User: The target is a C_GCAxxG_C_C family protein from Slackia.

Target sequence: MVEQQDAVIQQLIERALALHARNFNCAQCVACTLAPLVEASEDSTFRLMEGFGSGMGCKTETCGAVAGAVAMLGAANSFGPANPTSKQATYALSAECVRRFRKVHGTTECRAIRGTDAPGPLPVCDDCIADCVRIGAEIIFERQAQIEQ

Starting binder sequence: QSLAEKILAIMEEVAREHPLSKSVRRYYNILKILVEELREEGGDSNSPRSKKKLKLVIEIAEYILESVKKQ

Backbone model:
């Protein structure tokens, strides 16, 4: 198989940034871009993730892009409510996402990353969206490849 | 109908007639996104951006077909 995974991820990043230009918040950009990979509804994902934007609405908490990626890792890995036995494996994926993000940005806190309380998008927010789409997609593909070996 | 749309129609029939592994289905879903974006770009395959997307559509389609052949 020609693994053009990087080329696919670059197209997903471009899609996520286009959503941001359409007034999706950081969490919605990342989660809605990843949603087709895990067969999640775009409408439900958009609605569920809305409250995670802007550091959970208060500018101080977890970066919305990170929250969006973590949400979709759950969607990718969870066995669902009829078999609630997958959480430790899902936590491992979430923790890996956070670890990779911290390696690049030093923190997951929205205010610390932005460096300002001013409203509106900043260049660093687009970087966070791009990085979380990449990290989220990479972890989804890596996990699936391990299962299918 | 563009080449990308013809490819999608074939892949939709393949997906209907053959079970796809979860890994293969993720790539099928990416193919659908790429074809939608190409449609929104007017189906013009001459721009560098559109050519790159069409190349990915073709490569994903080949992967899907190879995967169902091995079943």
């Amino acid at each position: 198989m020609v693994e053009q995974q990087d080329a696919v991820i670059q197209q997903l990043i471009e899609r996520a940034l286009a959503l941001h230009a359409r007034n999706f918040n950081c969490a919605q950009c990342v989660a809605c871009t990843l949603a087709p990979l895990v067969e999640a509804s775009e409408d439900s994902t958009f609605r569920l993730m809305e409250g995670f934007g802007s550091g959970m609405g208060c500018k101080t908490e977890t970066c919305g892009a990170v929250a969006g990626a973590v949400a979709m890792l759950g969607a990718a890995n969870s066995f669902g409510p009829a078999n609630p036995t997958s959480k430790q494996a899902t936590y491992a994926l979430s923790a890996e996402c956070v670890r990779r993000f911290r390696k690049v940005h030093g923190t997951t806190e929205c205010r610390a990353i932005r460096g300002t309380d001013a409203p509106g998008p900043l260049p660093v927010c687009d970087d966070c969206i791009a990085d979380c789409v990449r990290i989220g997609a990479e972890i989804i593909f890596e996990r699936q490849a391990q299962i299918e070996q | 109908q563009s080449l990308a749309e013809k490819i999608l129609a074939i892949m939709e029939e393949v997906a209907r007639e053959h079970p796809l592994s979860k890994s293969v289905r993720r790539y099928y879903n990416i193919l659908k996104i790429l074809v939608e974006e190409l449609r929104e770009e007017g189906g013009d395959s001459n721009s560098p951006r559109s050519k790159k997307k069409l190349k990915l559509v073709i490569e994903i389609a080949e992967y899907i077909l190879e995967s169902v052949k091995k079943q």

Reply: All structures and effects on binding discussed here come from computation, not from experiment.

User: The first mutant carries Y27S and E36Q on binder helix 2. Tyr27 rests against target Phe141, while Glu36 only grazes target Arg15. What happens?

Reply: Predicted affinity falls sharply, and the starting design remains the reference. The mutant cannot be placed reliably on the target. Losing an aromatic ring beside target Phe141 is a plausible cause, though the lost charge at binder position 36 may contribute.

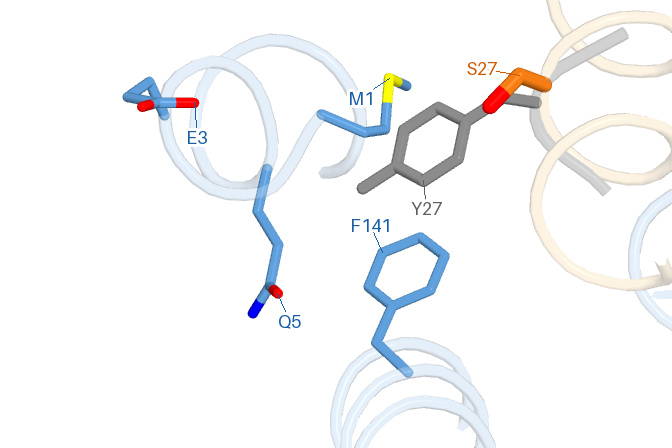
Y27S near target Met1, Glu3, Gln5 and Phe141, with the old side chain gray, the new one orange and target residues blue. These views use one predicted model apiece and draw its polar contacts as dashes; the discussion ignores those that don't recur across predictions.

User: What about K53R and Y63M on helix 3? Lys53 lies against target Gln11, and Tyr63 against target Met1.

Reply: The pair is expected to hurt. Binder Arg53 hydrogen-bonds to target Gln11 and forms a salt bridge with target Glu14. Binder Met63 still touches target Met1, whose backbone gains a hydrogen bond from binder Tyr27. These added contacts leave the decline unexplained.

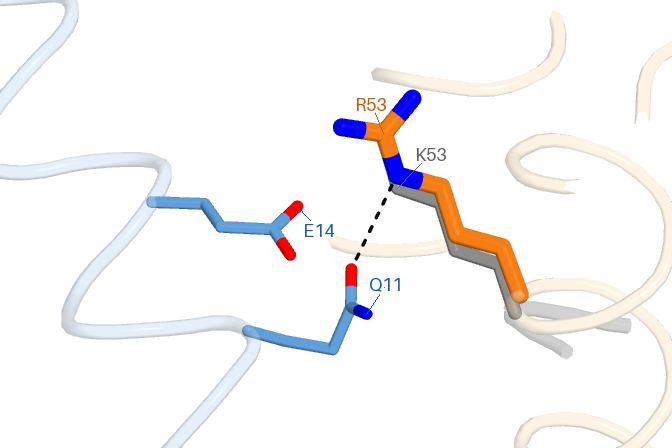
K53R with target Gln11 and Glu14.

User: Next come R25A and E37Q, both on helix 2. Arg25 forms a salt bridge with target Glu39, and Glu37 forms one with target Arg15.

Reply: Predicted affinity drops steeply, and no dependable binding arrangement emerges. Each replacement removes a charge that complements the target, so one or both bridges probably help position the helix.

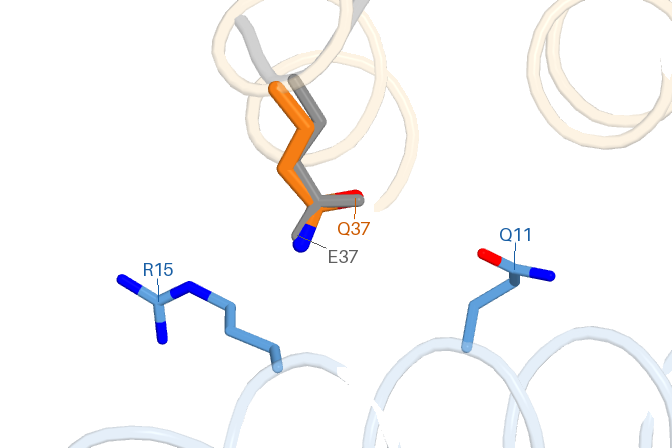
E37Q with target Gln11 and Arg15.

User: And S23P with R26E? Ser23 has a backbone hydrogen bond to target Glu148. Arg26 touches target Ile140 and hydrogen-bonds to target Gln144 and the backbone of target Leu37.

Reply: This is expected to hurt badly, with the binder's placement left uncertain. Proline lacks a backbone hydrogen to donate, and glutamate cannot replace arginine as a donor to a backbone carbonyl. Either could be responsible.

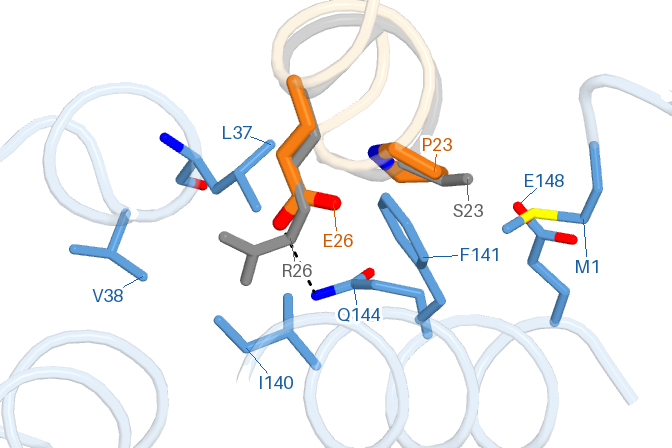
R26E and S23P with target Met1, Leu37, Val38, Ile140, Phe141, Gln144 and Glu148.

User: How does I30T fare alone? Ile30, midway along helix 2, sits against target Val8, Leu37 and Phe141.

Reply: Predicted affinity falls. Of those partners, binder Thr30 keeps only Val8. Binder Arg26 also loses both hydrogen bonds, although binder Ser21 and Ser23 pick up contacts with target Glu148 and Gln144, respectively. Threonine is probably too small and polar for this hydrophobic patch.

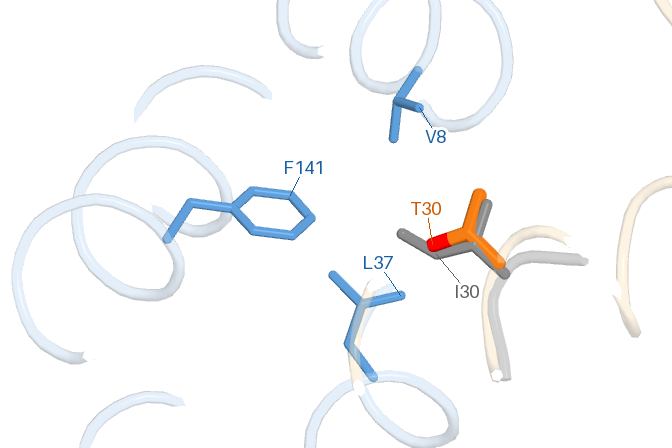
I30T with target Val8, Leu37 and Phe141.

User: Suppose E37Y is combined with K53G. Glu37 pairs with target Arg15, and Lys53 leans on target Gln11.

Reply: A large fall in affinity is predicted, without a trustworthy model of the complex. Tyrosine gives up the negative charge, while glycine removes a side chain and tends to weaken helices. Their effects cannot be separated here.

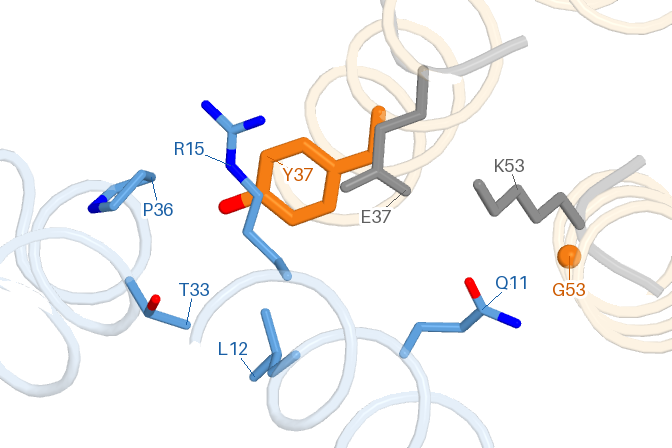
E37Y and K53G with target Gln11, Leu12, Arg15, Thr33 and Pro36.

User: What does E59D do? Glu59, on helix 3, hardly reaches target Gln4.

Reply: Predicted affinity is essentially unchanged, so the replacement is not kept. Binder Asp59 settles against target Gln4, but this peripheral contact seems to matter little.

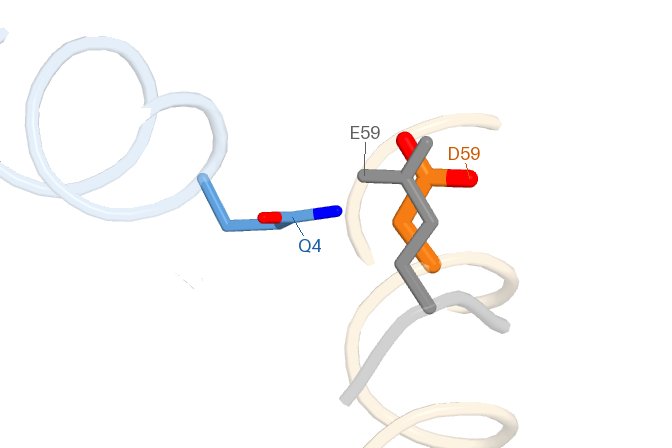
E59D with target Gln4.

User: Now take E37S and Y63L. Glu37 has its bridge to target Arg15, and Tyr63 touches target Met1.

Reply: Together they are expected to hurt. Binder Ser37 has no lasting partner, while Leu63 contacts target Met1 and Gln4. Helix 2 gains some packing elsewhere, but binder Tyr27 leaves target Phe141 and binder Ser23 loses its bond to target Glu148. The missing salt bridge is a likely contributor, though it is not isolated.

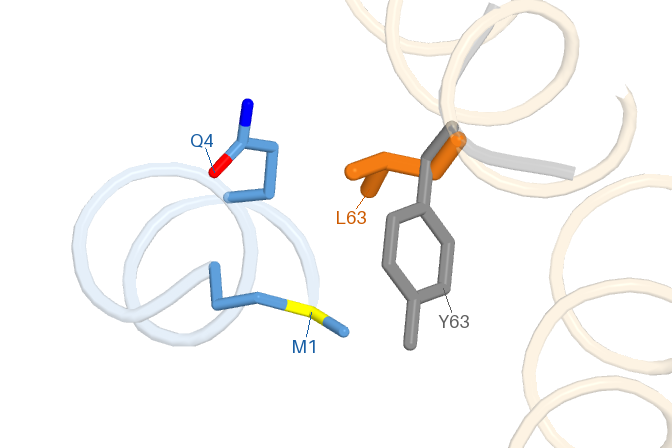
Y63L with target Met1 and Gln4.

User: At the start of helix 2, what about K22T and S23Y? Lys22 lies against target Gln144, and Ser23 bonds through its backbone to target Glu148.

Reply: Predicted affinity falls a long way. Yet binder Thr22 keeps the Gln144 contact, and binder Tyr23 keeps the backbone bond while packing against target Phe141, Gln144 and Glu148. The contacts offer no clear explanation.

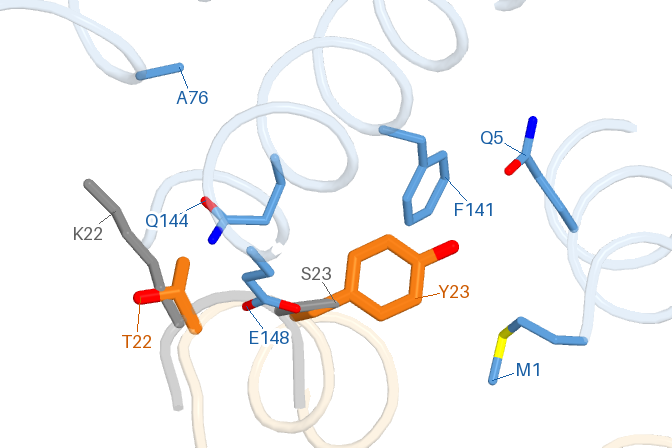
S23Y and K22T with target Met1, Gln5, Ala76, Phe141, Gln144 and Glu148.

User: And S23I alone, replacing that same serine bonded to target Glu148?

Reply: It is expected to hurt. Binder Ile23 lies against target Gln144, Ala145 and Glu148 without the backbone bond, while binder Arg26 gains a bond to the backbone of target Ile140. Since the tyrosine mutant keeps the Glu148 bond and still declines, a better inference is that this largely polar spot suits a small, polar side chain.

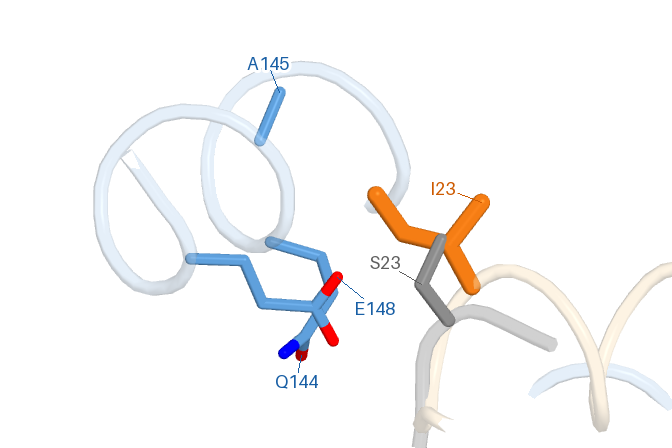
S23I with target Gln144, Ala145 and Glu148.

User: What happens with Y27W? Tyr27 on helix 2 has target Phe141 as its partner.

Reply: Predicted affinity rises, and this mutant becomes the reference. Binder Trp27 keeps target Phe141 and also reaches target Met1, Gln5 and Val8. Binder Ser23, Arg26 and Asn29 gain packing too. The larger ring probably covers more of the hydrophobic patch, outweighing lost hydrogen bonds to target Glu148 and Glu39 and the lost contact between binder Lys22 and target Gln144.

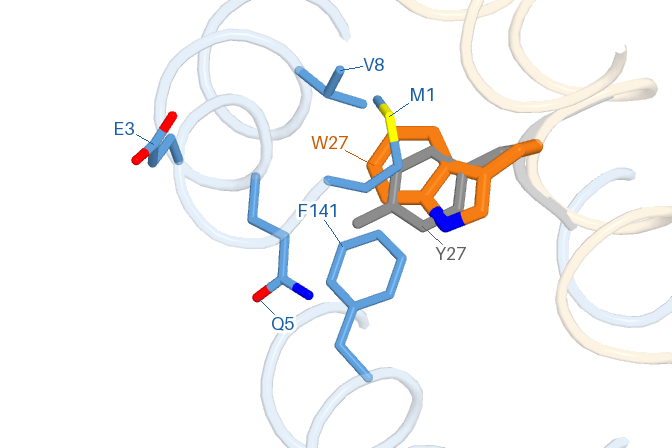
Y27W with target Met1, Glu3, Gln5, Val8 and Phe141.

User: How about R26K? Arg26 now packs against target Leu37, Ile140 and Phe141, with hydrogen bonds to target Gln144 and the Leu37 backbone.

Reply: This replacement is expected to hurt. Binder Lys26 retains the Gln144 bond and touches Leu37 and Ile140, but loses the backbone bond and the Phe141 contact. Positive charge alone seems insufficient: arginine's flat guanidinium group can bond in several directions while also packing.

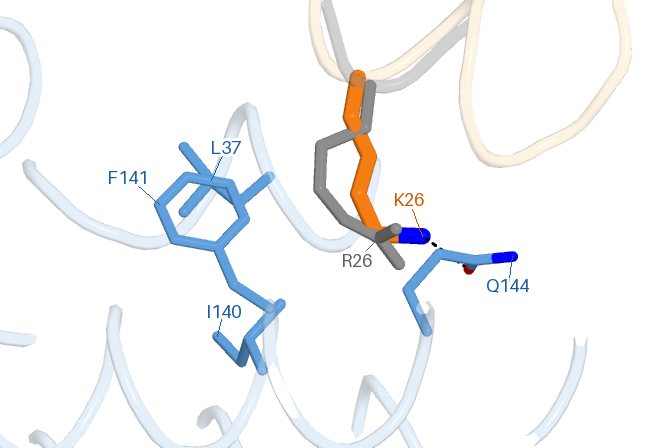
R26K with target Leu37, Ile140, Phe141 and Gln144.

User: Consider I30F with R49W. Ile30 nestles among target Val8, Leu37 and Phe141, and Arg49 on helix 3 forms a salt bridge with target Glu14.

Reply: Predicted affinity plunges, and the binder has no well-defined position on the target. Phenylalanine may crowd a space that fits isoleucine, and tryptophan cannot make the salt bridge. Either or both could be the cause.

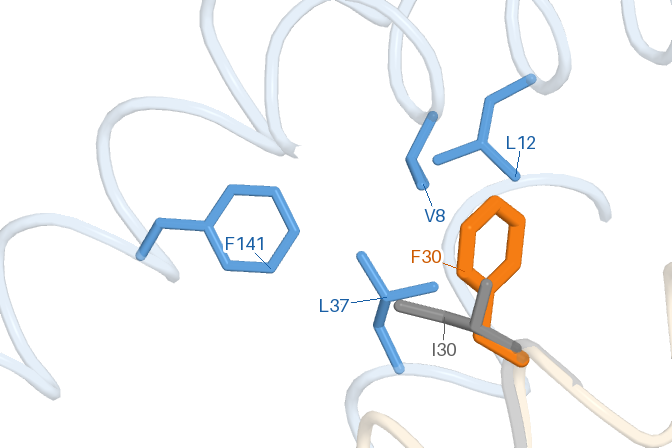
I30F, overlaid on the reference's pose, with target Val8, Leu12, Leu37 and Phe141.

User: What of R49L and K53S? Arg49 pairs with target Glu14, and Lys53 rests on target Gln11.

Reply: Here predicted affinity falls. Binder Leu49 only skims target Gln11 and Glu14, and binder Ser53 scarcely reaches Gln11. A salt bridge that the reference has between binder Glu36 and target Arg15 also disappears. Shorter, uncharged side chains probably serve this polar stretch less well.

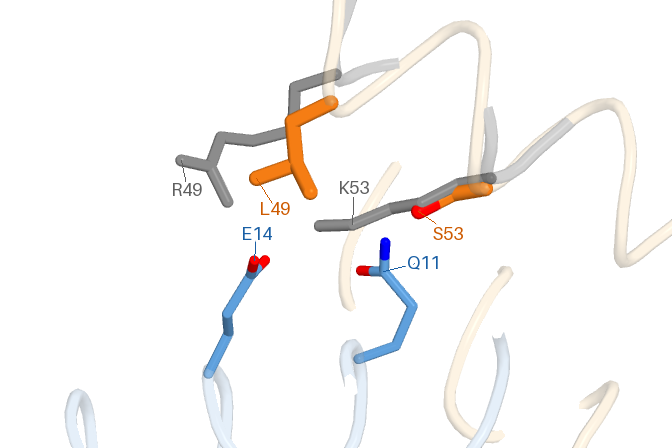
R49L and K53S with target Gln11 and Glu14.

User: Next are E37D and E59D. Glu37 bridges to target Arg15, while Glu59 brushes target Met1 and Gln4.

Reply: The pair is expected to help, and both replacements join Y27W in the reference. Binder Asp37 keeps the salt bridge and Asp59 remains marginal, so the contacts do not explain the gain. E59D alone is neutral in the starting design, which hints that the shorter acid at position 37 matters, perhaps by holding the bridge with less flexibility. That remains an inference.

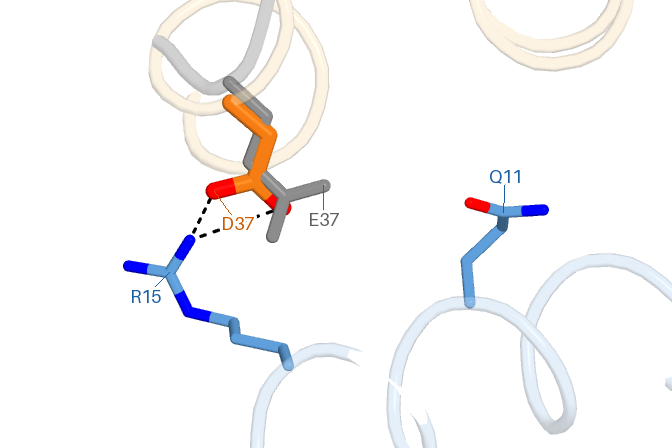
E37D with target Gln11 and Arg15.

User: And N29S with K52V? Asn29 on helix 2 packs against target Pro36 and hydrogen-bonds to its backbone. Lys52 on helix 3 makes only faint contact with target Gln11.

Reply: Predicted affinity rises, so the reference takes on both. Binder Ser29 preserves both interactions with Pro36, and binder Val52 stays barely in reach of Gln11. Binder Arg26 no longer sits close to target Arg143, which may ease repulsion between the positive charges. Neither replacement can be credited individually.

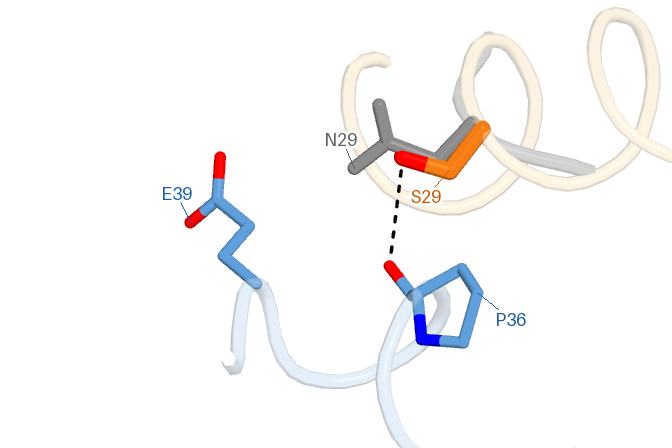
N29S with target Pro36 and Glu39.

User: What about H18N, in a loop, and K69R, near the end of helix 3? Neither original residue consistently touches the target.

Reply: Little change in affinity is predicted, and the reference stands. Both new side chains also lie away from the target, which likely explains the result. A hydrogen bond appears between binder Asp59 and target Gln4 without evident benefit.

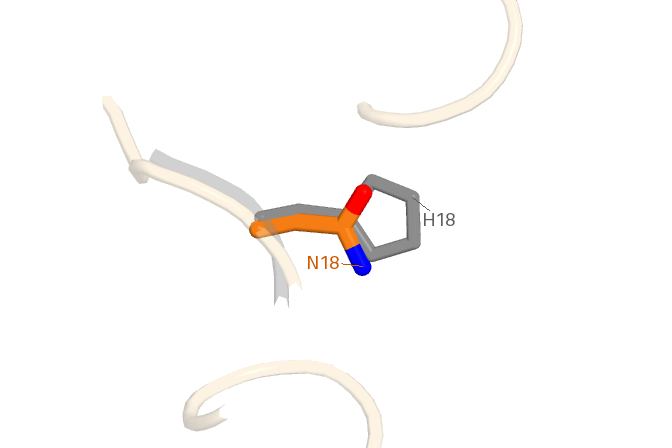
H18N, with no target residue near enough to be drawn.

User: How do I33V and D59E compare? Ile33 on helix 2 lies against target Arg15 and Pro36, and Asp59 grazes target Met1 and Gln4.

Reply: Predicted affinity holds about level, and neither is adopted. Binder Val33 keeps both partners, and binder Glu59 rests against target Gln4. Position 33 appears to tolerate a slightly smaller branched side chain, and position 59 either acid.

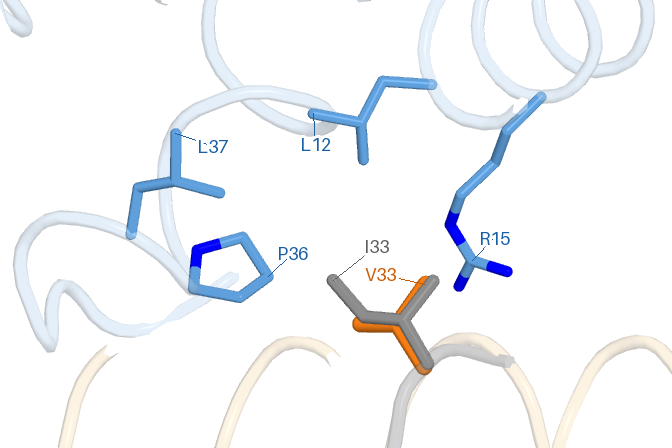
I33V with target Leu12, Arg15, Pro36 and Leu37.

User: What about I30T with Y63T? Ile30 contacts target Val8, Leu37 and Phe141, and Tyr63 contacts target Met1.

Reply: They are expected to hurt severely, leaving no credible bound pose. I30T is already unfavorable alone in the starting design. Shrinking binder Tyr63 may add to the damage, but the reference has also changed since that comparison.

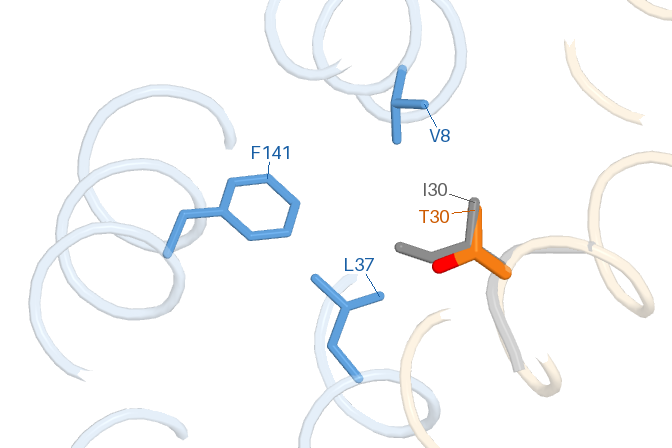
I30T, overlaid on the reference's pose, with target Val8, Leu37 and Phe141.

User: Which design comes out best overall?

Reply: It is the reference carrying Y27W, N29S, E37D, K52V and E59D. Its predicted affinity is far above that of the starting design, and its interface is modelled with confidence.

Final binder sequence: QSLAEKILAIMEEVAREHPLSKSVRRWYSILKILVEDLREEGGDSNSPRSKVKLKLVIDIAEYILESVKKQ

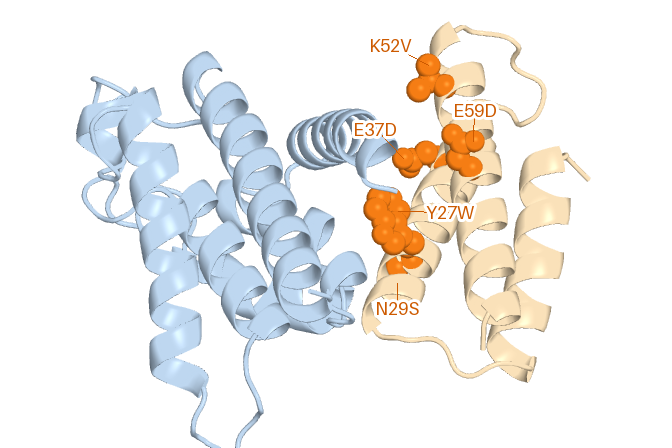
The whole final complex, with the target pale blue, the binder pale orange and side chains that differ from the start as orange spheres.

User: So what does this target want from a binder?

Reply: The predictions favor a hydrophobic center on binder helix 2: a broad aromatic Trp27 over target Met1, Gln5, Val8 and Phe141, and an aliphatic Ile30 against target Val8, Leu37 and Phe141. Beside them, binder Arg26 combines packing with hydrogen bonds to target Gln144 and the Leu37 backbone. Single replacements support all three choices, as well as a small serine at binder position 23.

Around that center, the predictions favor complementary charges, though the evidence comes from paired replacements. Binder Arg25 meets target Glu39, binder Glu36 and Asp37 meet target Arg15, and binder Arg49 meets target Glu14. Binder Ser29 and a branched hydrophobic residue at position 33 cover target Pro36. On helix 3, Leu56 packs against target Gln4, Ala7 and Val8, and Lys53 and Tyr63 seem worth keeping, since every mutant altering them has lower predicted affinity.

The predictions argue against threonine at binder position 30, lysine at 26 and bulk at 23. More tentatively, they disfavor an aromatic ring at 30, a small residue at 27 and removal of the salt-bridging charges. Added contacts alone are a poor guide, because several mutants gain them while predicted affinity falls.